Q: The target is a response regulator transcription factor from a Chloroflexota bacterium, possibly just one domain of it.

Target sequence: MAPLKALVVDDSAPMREAMKEAMRSIRECLVVGEGGDGLEALELARQLRPDLVIMDINMPRMGGLEATRRLKVELPDTQVVLVSTSLEPEVREEALRCGGAACLEKGPELWQGLQAVVSQLAQLSPAS

Starting minibinder: MTREELVEMLLEGLEEIKRKNPDYAEMADILQKVLREYQDDLNKFPPFKNFAIKFVTEVLARQ

Folding the sequences together gives this model.
Amino acid sequence: MAPLKALVVDDSAPMREAMKEAMRSIRECLVVGEGGDGLEALELARQLRPDLVIMDINMPRMGGLEATRRLKVELPDTQVVLVSTSLEPEVREEALRCGGAACLEKGPELWQGLQAVVSQLAQLSPAS
Amino acid sequence: MTREELVEMLLEGLEEIKRKNPDYAEMADILQKVLREYQDDLNKFPPFKNFAIKFVTEVLARQ
């Protein structure tokens, strides 16, 4: 089974590094690129055609919710997992309404959440 | 608290987590490595700083 190609998008360089390292331990995925805002996420997704984007919600210029809306129109086969510092029910509902496959909170359980979601998506994505 | 004192506190907390909390040990190890790399500039990256603080404080509170 080929790993899912993933992008990691977060406006904080050390946070991006931490997420990339965490994703490296997940056999079902391979990080193929990274970005610092929603515009970069769209550009990289067009170029790299990833299976998955891990996307922070709060970023300057273009945030993750708007980027997800645009991404689902342009690349509907790309799955987006949104991450947020605070995951209130309203934020979770909006993330799913924008087309996100899941929404995770940036907290102690982020690692287990990423592992679970990536494993689920890899089992459901035979085209990758 | 100075940036240097905060970094030391976080590194010590992450080391304790690695010893005592197996479910969080891999993320704690990752955070230590990234924290050491960015320690001089930690205050320039509030999202990472705040994530590290939240991780250490919440995981240690669960022991």
């Amino acid at each position: 089974m080929a790993p899912l190609k993933a992008l990691v998008v977060d406006d904080s360089a050390p946070m991006r590094e931490a997420m990339k390292e965490a994703m490296r331990s997940i056999r079902e995925c391979l990080v193929v690129g990274e970005g610092g805002d929603g515009l970069e996420a769209l550009e990289l997704a067009r170029q790299l055609r990833p299976d998955l984007v891990i996307m922070d919600i709060n970023m300057p210029r273009m945030g993750g919710l708007e980027a997800t809306r645009r991404l689902k129109v342009e690349l509907p086969d790309t799955q987006v997992v949104l991450v947020s510092t605070s995951l209130e029910p309203e934020v979770r509902e909006e993330a799913l309404r924008c087309g996100g496959a899941a929404c995770l909170e940036k907290g102690p359980e982020l690692w287990q959440g990423l592992q679970a979601v990536v494993s689920q998506l890899a089992q459901l994505s035979p085209a990758s | 608290m100075t940036r240097e004192e905060l970094v030391e506190m976080l590194l010590e907390g992450l080391e304790e987590i690695k010893r005592k909390n197996p479910d969080y040990a891999e993320m704690a190890d990752i955070l230590q490595k990234v924290l050491r790399e960015y320690q001089d500039d930690l205050n320039k990256f509030p999202p990472f700083k705040n994530f590290a603080i939240k991780f250490v404080t919440e995981v240690l509170a669960r022991q």

All structures and binding changes here are computational predictions, not observations.

The first trial mutates the binder's lysine 54 to aspartate. The lysine forms a salt bridge with target Glu105 and rests against Gly107. What happens?

A: The mutation is predicted to stabilize the complex greatly, and this design becomes the parent. Asp54 makes no lasting contact with the target, so the contacts do not explain the gain.

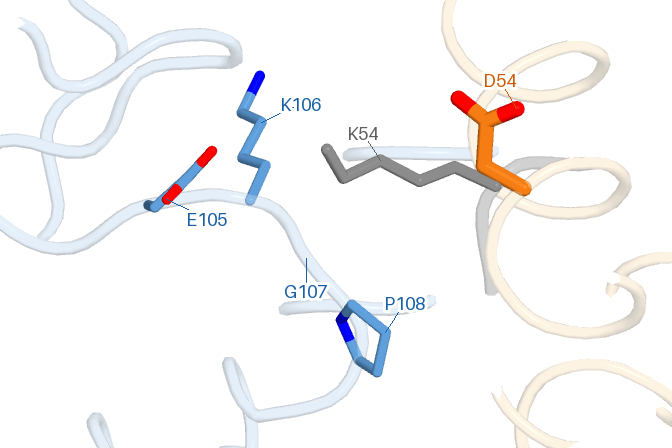
Lysine 54 to aspartate near target Glu105 and Gly107, with the old side chain gray, the new one orange and target residues blue. In every panel, a dashed line is a polar contact in that particular model; a bond that most other predictions lack is treated as absent in the text.

Q: Next come glutamate 26 to lysine, isoleucine 30 to leucine and glutamate 58 to aspartate. On the target, Glu26 touches Ser25 and Trp111, Ile30 sits against Ala18, Glu21 and Ala22, and Glu58 meets Pro108.

A: The modelled interaction gets far weaker. No reliable binding arrangement emerges, so there are no new contacts to help apportion blame.

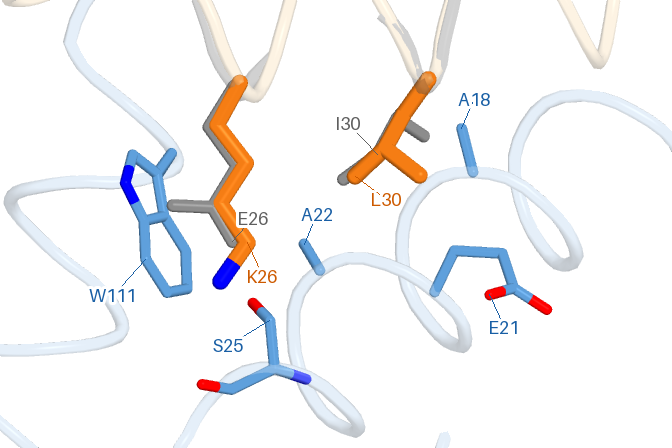
Isoleucine 30 to leucine and glutamate 26 to lysine, overlaid on the parent's pose near target Ala18, Ala22 and Trp111.

Q: What about methionine 27 to isoleucine with isoleucine 30 to leucine? Met27 lies against target Trp111, and Ile30 against Ala18, Glu21 and Ala22.

A: This pair is predicted to destabilize the complex severely, again leaving its placement uncertain. Leu30 is common to both setbacks, hinting that isoleucine's branching suits the target helix better, but it is never tried alone.

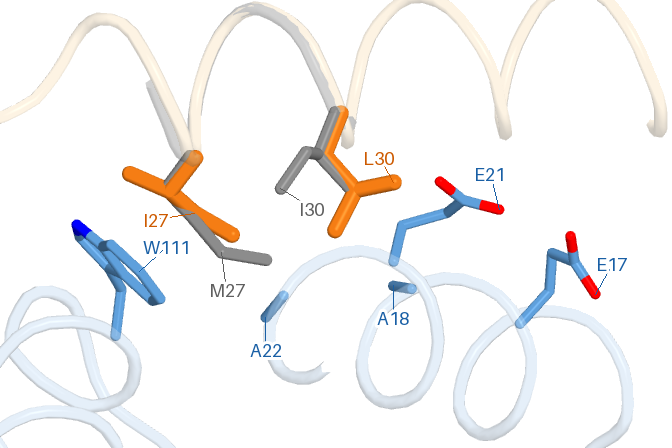
Isoleucine 30 to leucine and methionine 27 to isoleucine, overlaid on the parent's pose near target Ala18, Ala22 and Trp111.

Q: And phenylalanine 45 to methionine with glutamate 58 to histidine? Phe45, in a binder loop, touches target Pro14, while Glu58 touches Pro108.

A: The modelled interaction is much weaker. Both replacements still reach their prolines, and binder Phe51 gains target Trp111. However, binder Glu26, Pro47 and Val59 lose their packing on Trp111, Ser12 and Pro108 respectively, suggesting a shifted fit.

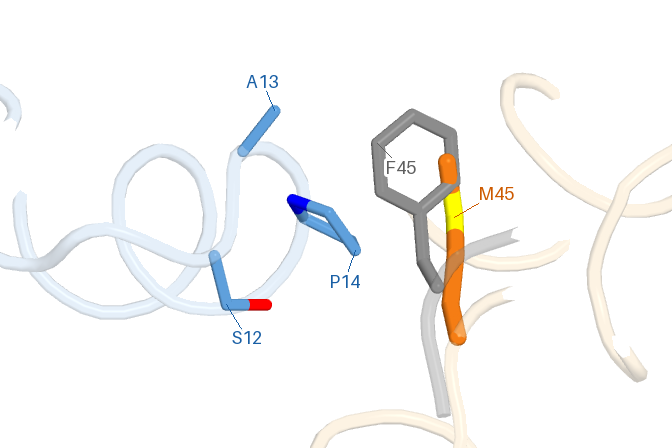
Phenylalanine 45 to methionine beside target Ser12, Ala13 and Pro14.

Q: The next trial combines tyrosine 38 to isoleucine, phenylalanine 45 to tryptophan and phenylalanine 48 to valine. All three rings touch target Pro14; Tyr38 also reaches Ala13, and Phe48 reaches Met15.

A: A large destabilization is predicted, with no dependable docking. Removing two rings and enlarging another probably spoils the hydrophobic enclosure around Pro14.

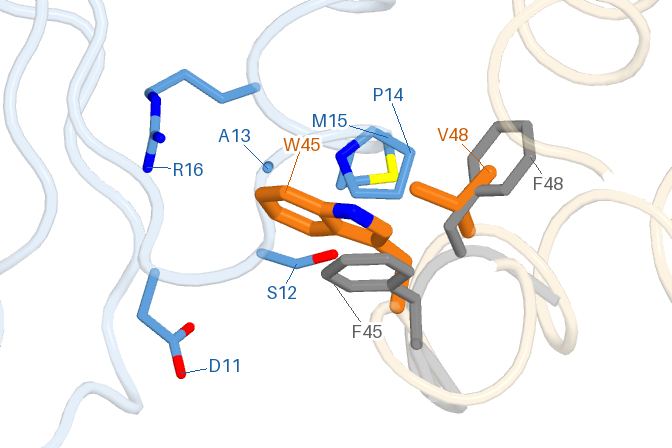
Phenylalanine 45 to tryptophan and phenylalanine 48 to valine, overlaid on the parent's pose near target Pro14 and Met15.

Q: How do isoleucine 30 to phenylalanine, tyrosine 38 to phenylalanine and phenylalanine 48 to glutamate fare? Ile30 contacts target Ala18, Glu21 and Ala22, while the two rings cover Ala13, Pro14 and Met15.

A: The modelled interaction weakens sharply, and the binder's position is unresolved. A charge against nonpolar Pro14 and Met15 could be costly, as could extra bulk at position 30.

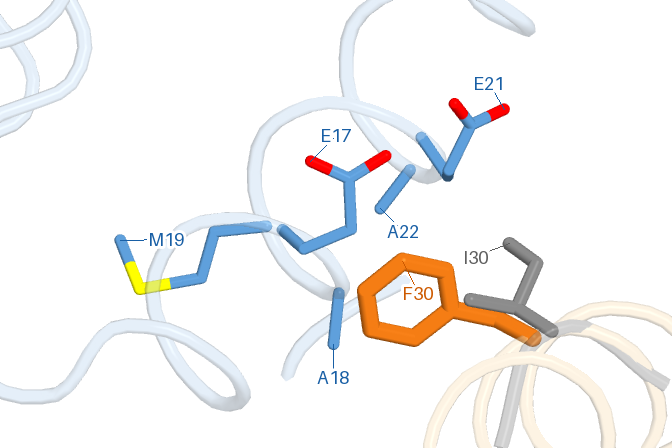
Isoleucine 30 to phenylalanine, overlaid on the parent's pose near target Ala18, Glu21 and Ala22.

Q: Now take tyrosine 24 to asparagine and glutamate 58 to serine. Both original residues touch target Pro108, and Tyr24 hydrogen-bonds to Glu109.

A: Predicted stability is essentially unchanged, so the parent stays. Asn24 hydrogen-bonds to target Gln112 instead, and Ser58 still touches Pro108, though binder Val59 no longer does. The new bond may offset the losses.

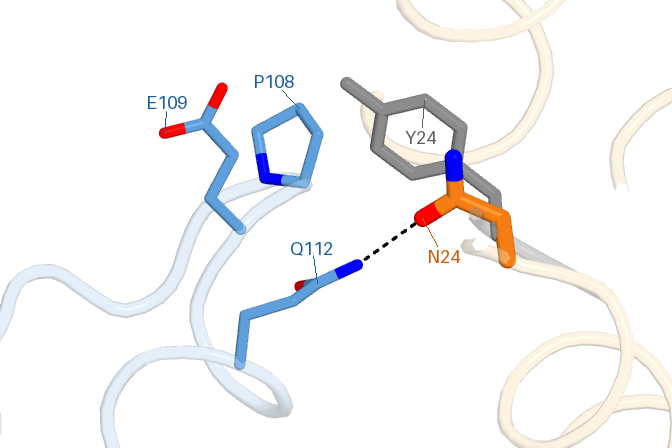
Tyrosine 24 to asparagine near target Pro108, Glu109 and Gln112.

Q: What follows from glutamate 37 to lysine and phenylalanine 55 to tyrosine? Glu37 lies near the like-charged target Glu17, and Phe55 rests on Pro108.

A: The modelled interaction gets stronger, and both mutations enter the parent. Lys37 lies along Glu17 and forms a salt bridge with it, binder Tyr38 gains a hydrogen bond to the same glutamate, and Tyr55 stays on Pro108. Turning repulsion into attraction is the likely reason, although the two mutations are not separated.

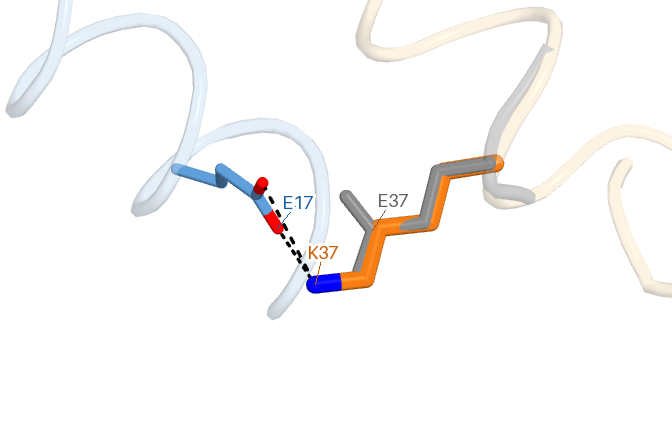
Glutamate 37 to lysine beside target Glu17.

Q: Then come glutamate 26 to arginine and lysine 37 to arginine. Glu26 leans on target Trp111, and Lys37 pairs with Glu17.

A: The predicted interaction holds about level, and neither is kept. Arg26 touches target Ser25 as well as Trp111, and Arg37 preserves the salt bridge. Either positive side chain seems able to serve Glu17.

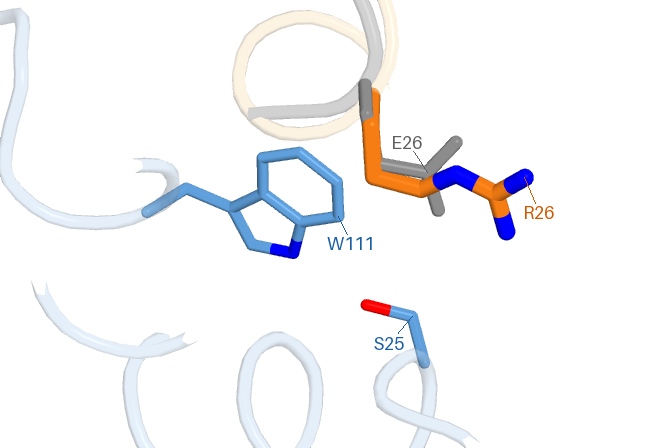
Glutamate 26 to arginine near target Ser25 and Trp111.

Q: What about leucine 31 to glutamine with arginine 62 to lysine? Leu31 only grazes target Ala18, and Arg62 forms a salt bridge with Glu109.

A: These are predicted to destabilize the complex. Gln31 has no persistent target contact, and Lys62 merely brushes Glu109. Binder Glu26 also loses target Trp111, and Ile30 loses Ala22. Lysine's shorter reach may matter, or a polar residue at 31 may unsettle the binder's helix packing.

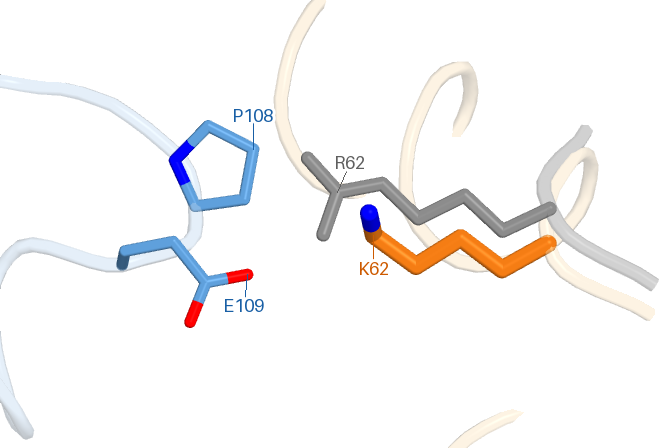
Arginine 62 to lysine near target Pro108 and Glu109.

Q: Next are phenylalanine 45 to leucine and phenylalanine 51 to tyrosine. Phe45 touches target Pro14, while Phe51 nestles among Met15, Lys106, Gly107 and Leu110.

A: The modelled interaction gets weaker. Leu45 still meets Pro14. Tyr51 hydrogen-bonds to the Gly107 backbone but loses Leu110, so the hydroxyl may cost more in packing than it returns. The smaller residue at 45 could also contribute.

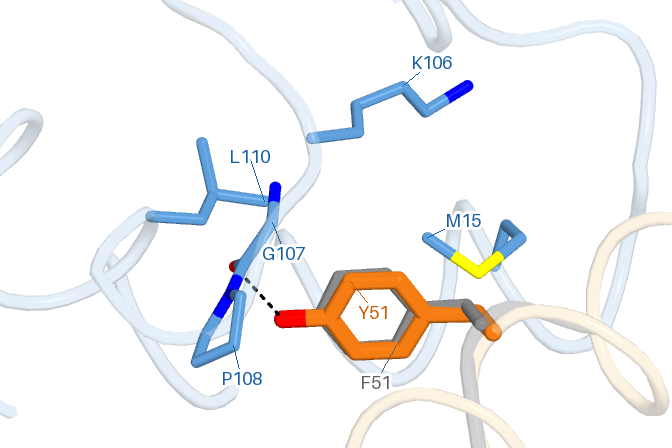
Phenylalanine 51 to tyrosine among target Met15, Lys106, Gly107 and Leu110.

Q: And phenylalanine 45 to tyrosine alone, where the ring meets target Pro14?

A: Predicted stability barely moves, and the parent is retained. Tyr45 keeps the Pro14 contact, so this loop position apparently has room for a hydroxyl but gains nothing from it.

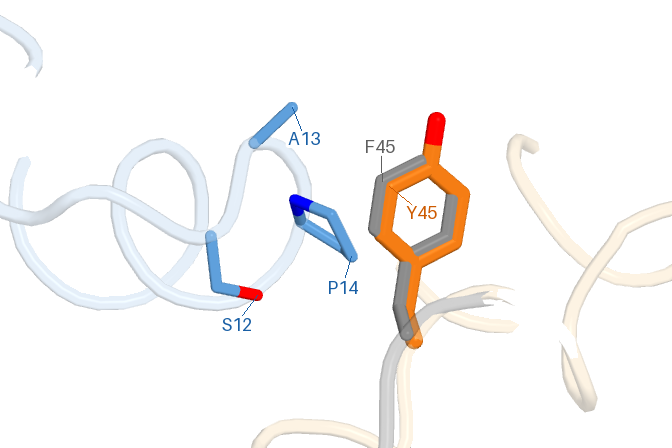
Phenylalanine 45 to tyrosine beside target Ser12, Ala13 and Pro14.

Q: Consider lysine 37 to phenylalanine, phenylalanine 48 to aspartate and arginine 62 to alanine. Lys37 and Arg62 pair with target Glu17 and Glu109, and Phe48 covers Pro14 and Met15.

A: The prediction is a heavily destabilized complex, without a trustworthy arrangement. The mutations remove both salt-bridging side chains and put a charge at a hydrophobic patch, any of which might hurt.

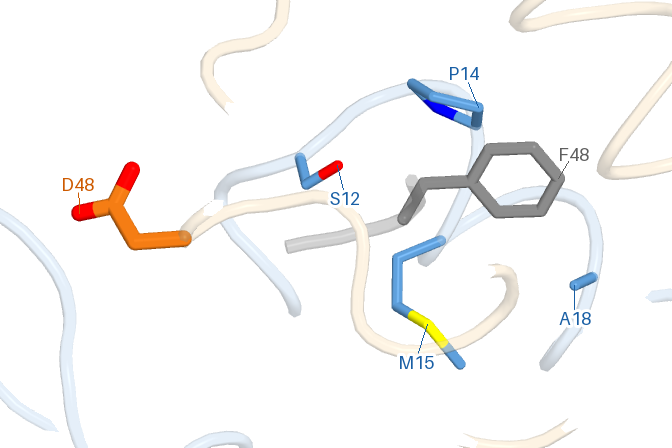
Phenylalanine 48 to aspartate, overlaid on the parent's pose near target Pro14 and Met15.

Q: What does lysine 33 to arginine do alongside phenylalanine 45 to tyrosine? Lys33 has no regular target partner, and Phe45 touches target Pro14.

A: The modelled interaction stays much the same, so neither carries forward. Arg33 forms a salt bridge with target Glu21, and Tyr45 remains on Pro14. Since Tyr45 alone is neutral, the bridge appears to add little, perhaps because water competes for it.

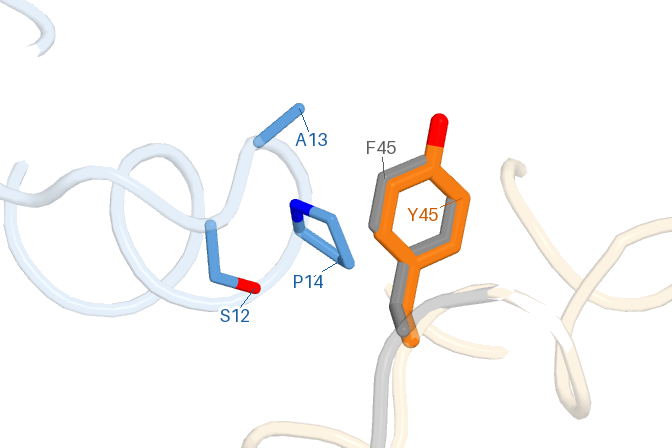
Phenylalanine 45 to tyrosine near target Ala13 and Pro14.

Q: Now come phenylalanine 48 to leucine, phenylalanine 51 to tryptophan and arginine 62 to aspartate. Phe48 covers target Pro14 and Met15, Phe51 touches Met15, Lys106, Gly107 and Leu110, and Arg62 pairs with Glu109.

A: Together they are predicted to destabilize the complex greatly. Leu48 loses Met15, Trp51 loses Lys106 and Gly107, and Asp62 has no salt bridge. Other contacts shuffle too. Hydrophobicity alone may not suffice at 48 and 51, though the charge reversal clouds that reading.

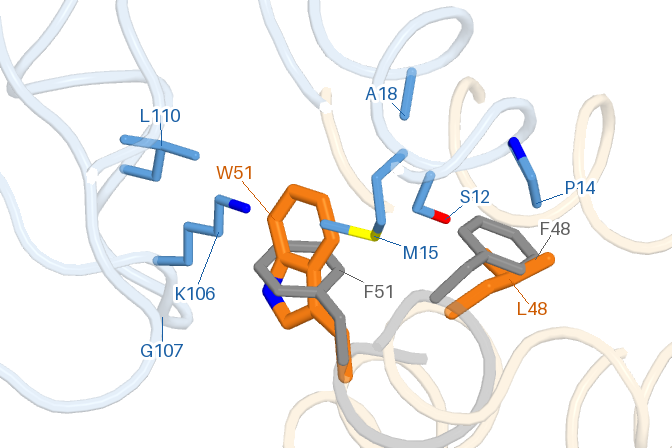
Phenylalanine 51 to tryptophan and phenylalanine 48 to leucine near target Pro14, Met15 and Leu110.

Q: What about asparagine 21 to methionine, glutamate 26 to lysine and aspartate 54 to arginine? Of the three, only Glu26 consistently touches the target, at Trp111.

A: The trio is predicted to stabilize the complex and joins the parent. Met21 makes no lasting target contact, while Lys26 lies against Ser25 and Trp111. Arg54 forms a salt bridge with target Glu105, hydrogen-bonds to the Lys106 backbone and rests on Gly107. That network may help, but it is not isolated, and since aspartate beats lysine here, positive charge alone is no explanation.

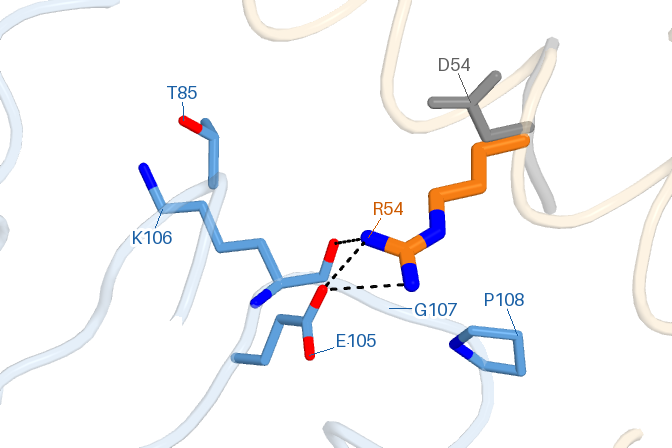
Aspartate 54 to arginine near target Glu105, Lys106 and Gly107.

Q: Next are isoleucine 30 to serine, lysine 37 to tyrosine and tyrosine 55 to alanine. On the target, Ile30 contacts Ala18, Glu21 and Ala22, Lys37 pairs with Glu17, and Tyr55 covers Pro108.

A: The modelled interaction becomes far weaker. Ser30 touches target Trp111 instead, Tyr37 finds no stable partner, and Ala55 hardly reaches Pro108. Binder Lys26 loses its contacts and Tyr38 its hydrogen bond. Lost packing and lost charge pairing probably add up.

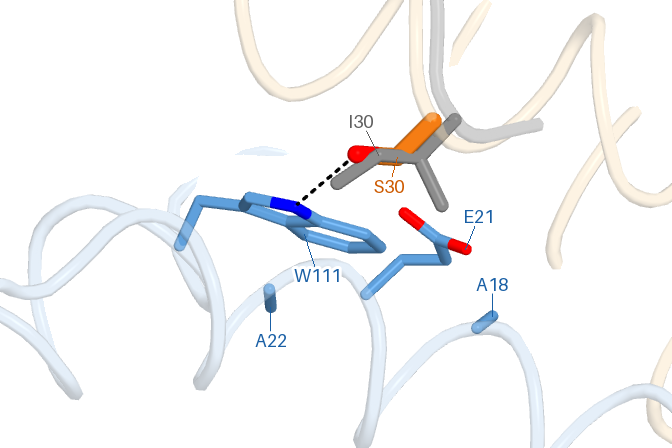
Isoleucine 30 to serine near target Ala18, Glu21, Ala22 and Trp111.

Q: And phenylalanine 48 to arginine by itself, replacing the ring on target Pro14 and Met15?

A: A large loss of stability is predicted. Arg48 leaves both residues and only skims target Thr85. Nearby contacts rearrange, and binder Lys37 and Tyr38 lose their bonds to Glu17. This single mutation suggests that Phe48 anchors the surrounding interface and that the nonpolar patch accommodates a charge poorly.

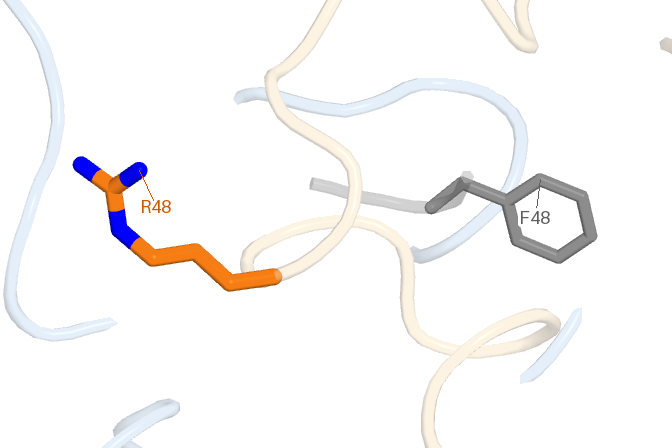
Phenylalanine 48 to arginine, with the parent overlaid on the new pose and no target residue near enough to draw.

Q: How about alanine 25 to lysine with proline 47 to aspartate? Ala25 has no consistent target contact, and Pro47 rests on target Ser12.

A: The modelled interaction weakens greatly. Lys25 also lacks a partner, while Asp47 lands near target Asp11 and Asp56, making repulsion a likely cause. Despite some new contacts elsewhere, binder Asp23 loses its backbone hydrogen bond with target Gln112, and Arg62 slips off Pro108.

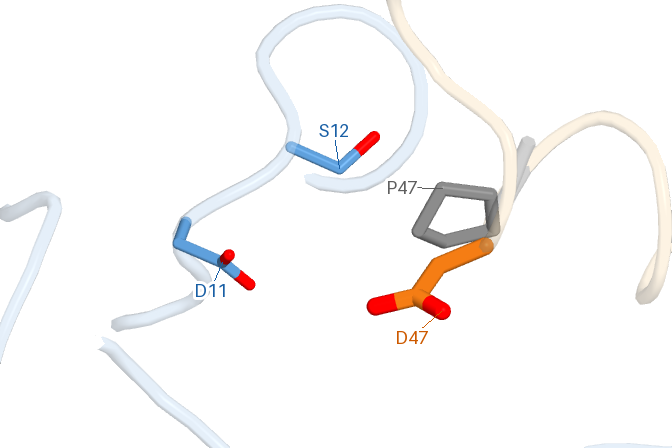
Proline 47 to aspartate beside target Asp11 and Ser12.

Q: Which design is best overall?

A: It is the parent carrying asparagine 21 to methionine, glutamate 26 to lysine, glutamate 37 to lysine, lysine 54 to arginine (by way of aspartate) and phenylalanine 55 to tyrosine. Its modelled interaction is far stronger than the starting design's, with a confidently predicted interface.

Final sequence: MTREELVEMLLEGLEEIKRKMPDYAKMADILQKVLRKYQDDLNKFPPFKNFAIRYVTEVLARQ

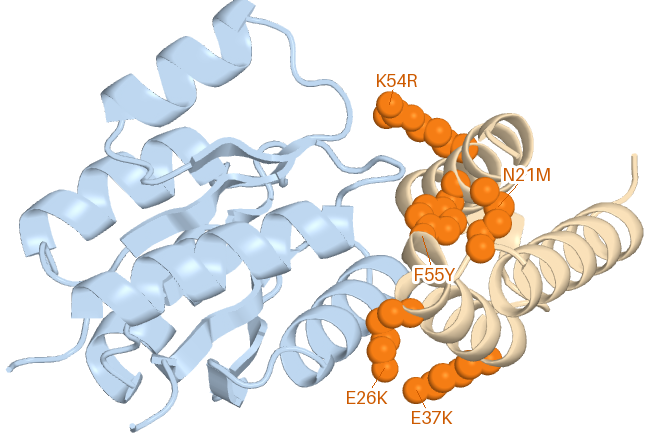
The final complex, with the target pale blue, the binder pale orange and side chains differing from the start as orange spheres.

Q: What does this target want from a binder?

A: The predictions favor well-fitted hydrophobic packing: Phe48 on target Pro14 and Met15, Phe51 between Met15 and Leu110, Ile30 against Ala18 and Ala22, and Met27 on Trp111. They also favor aromatic rings at binder positions 38 and 45 around target Pro14, and at 55 on Pro108.

Around that packing, they favor lysine or arginine at 37 for target Glu17, and Arg62 for Glu109. Arg54 suits Glu105 and the neighboring backbone, although a salt bridge there is not essential.

They disfavor charge at 48, an acid at 47, and reshaping the side chains at 30 and 51. The evidence is firmest for Phe48, since most other positions change only in combination. An added hydrogen bond or salt bridge does not by itself guarantee stronger predicted binding.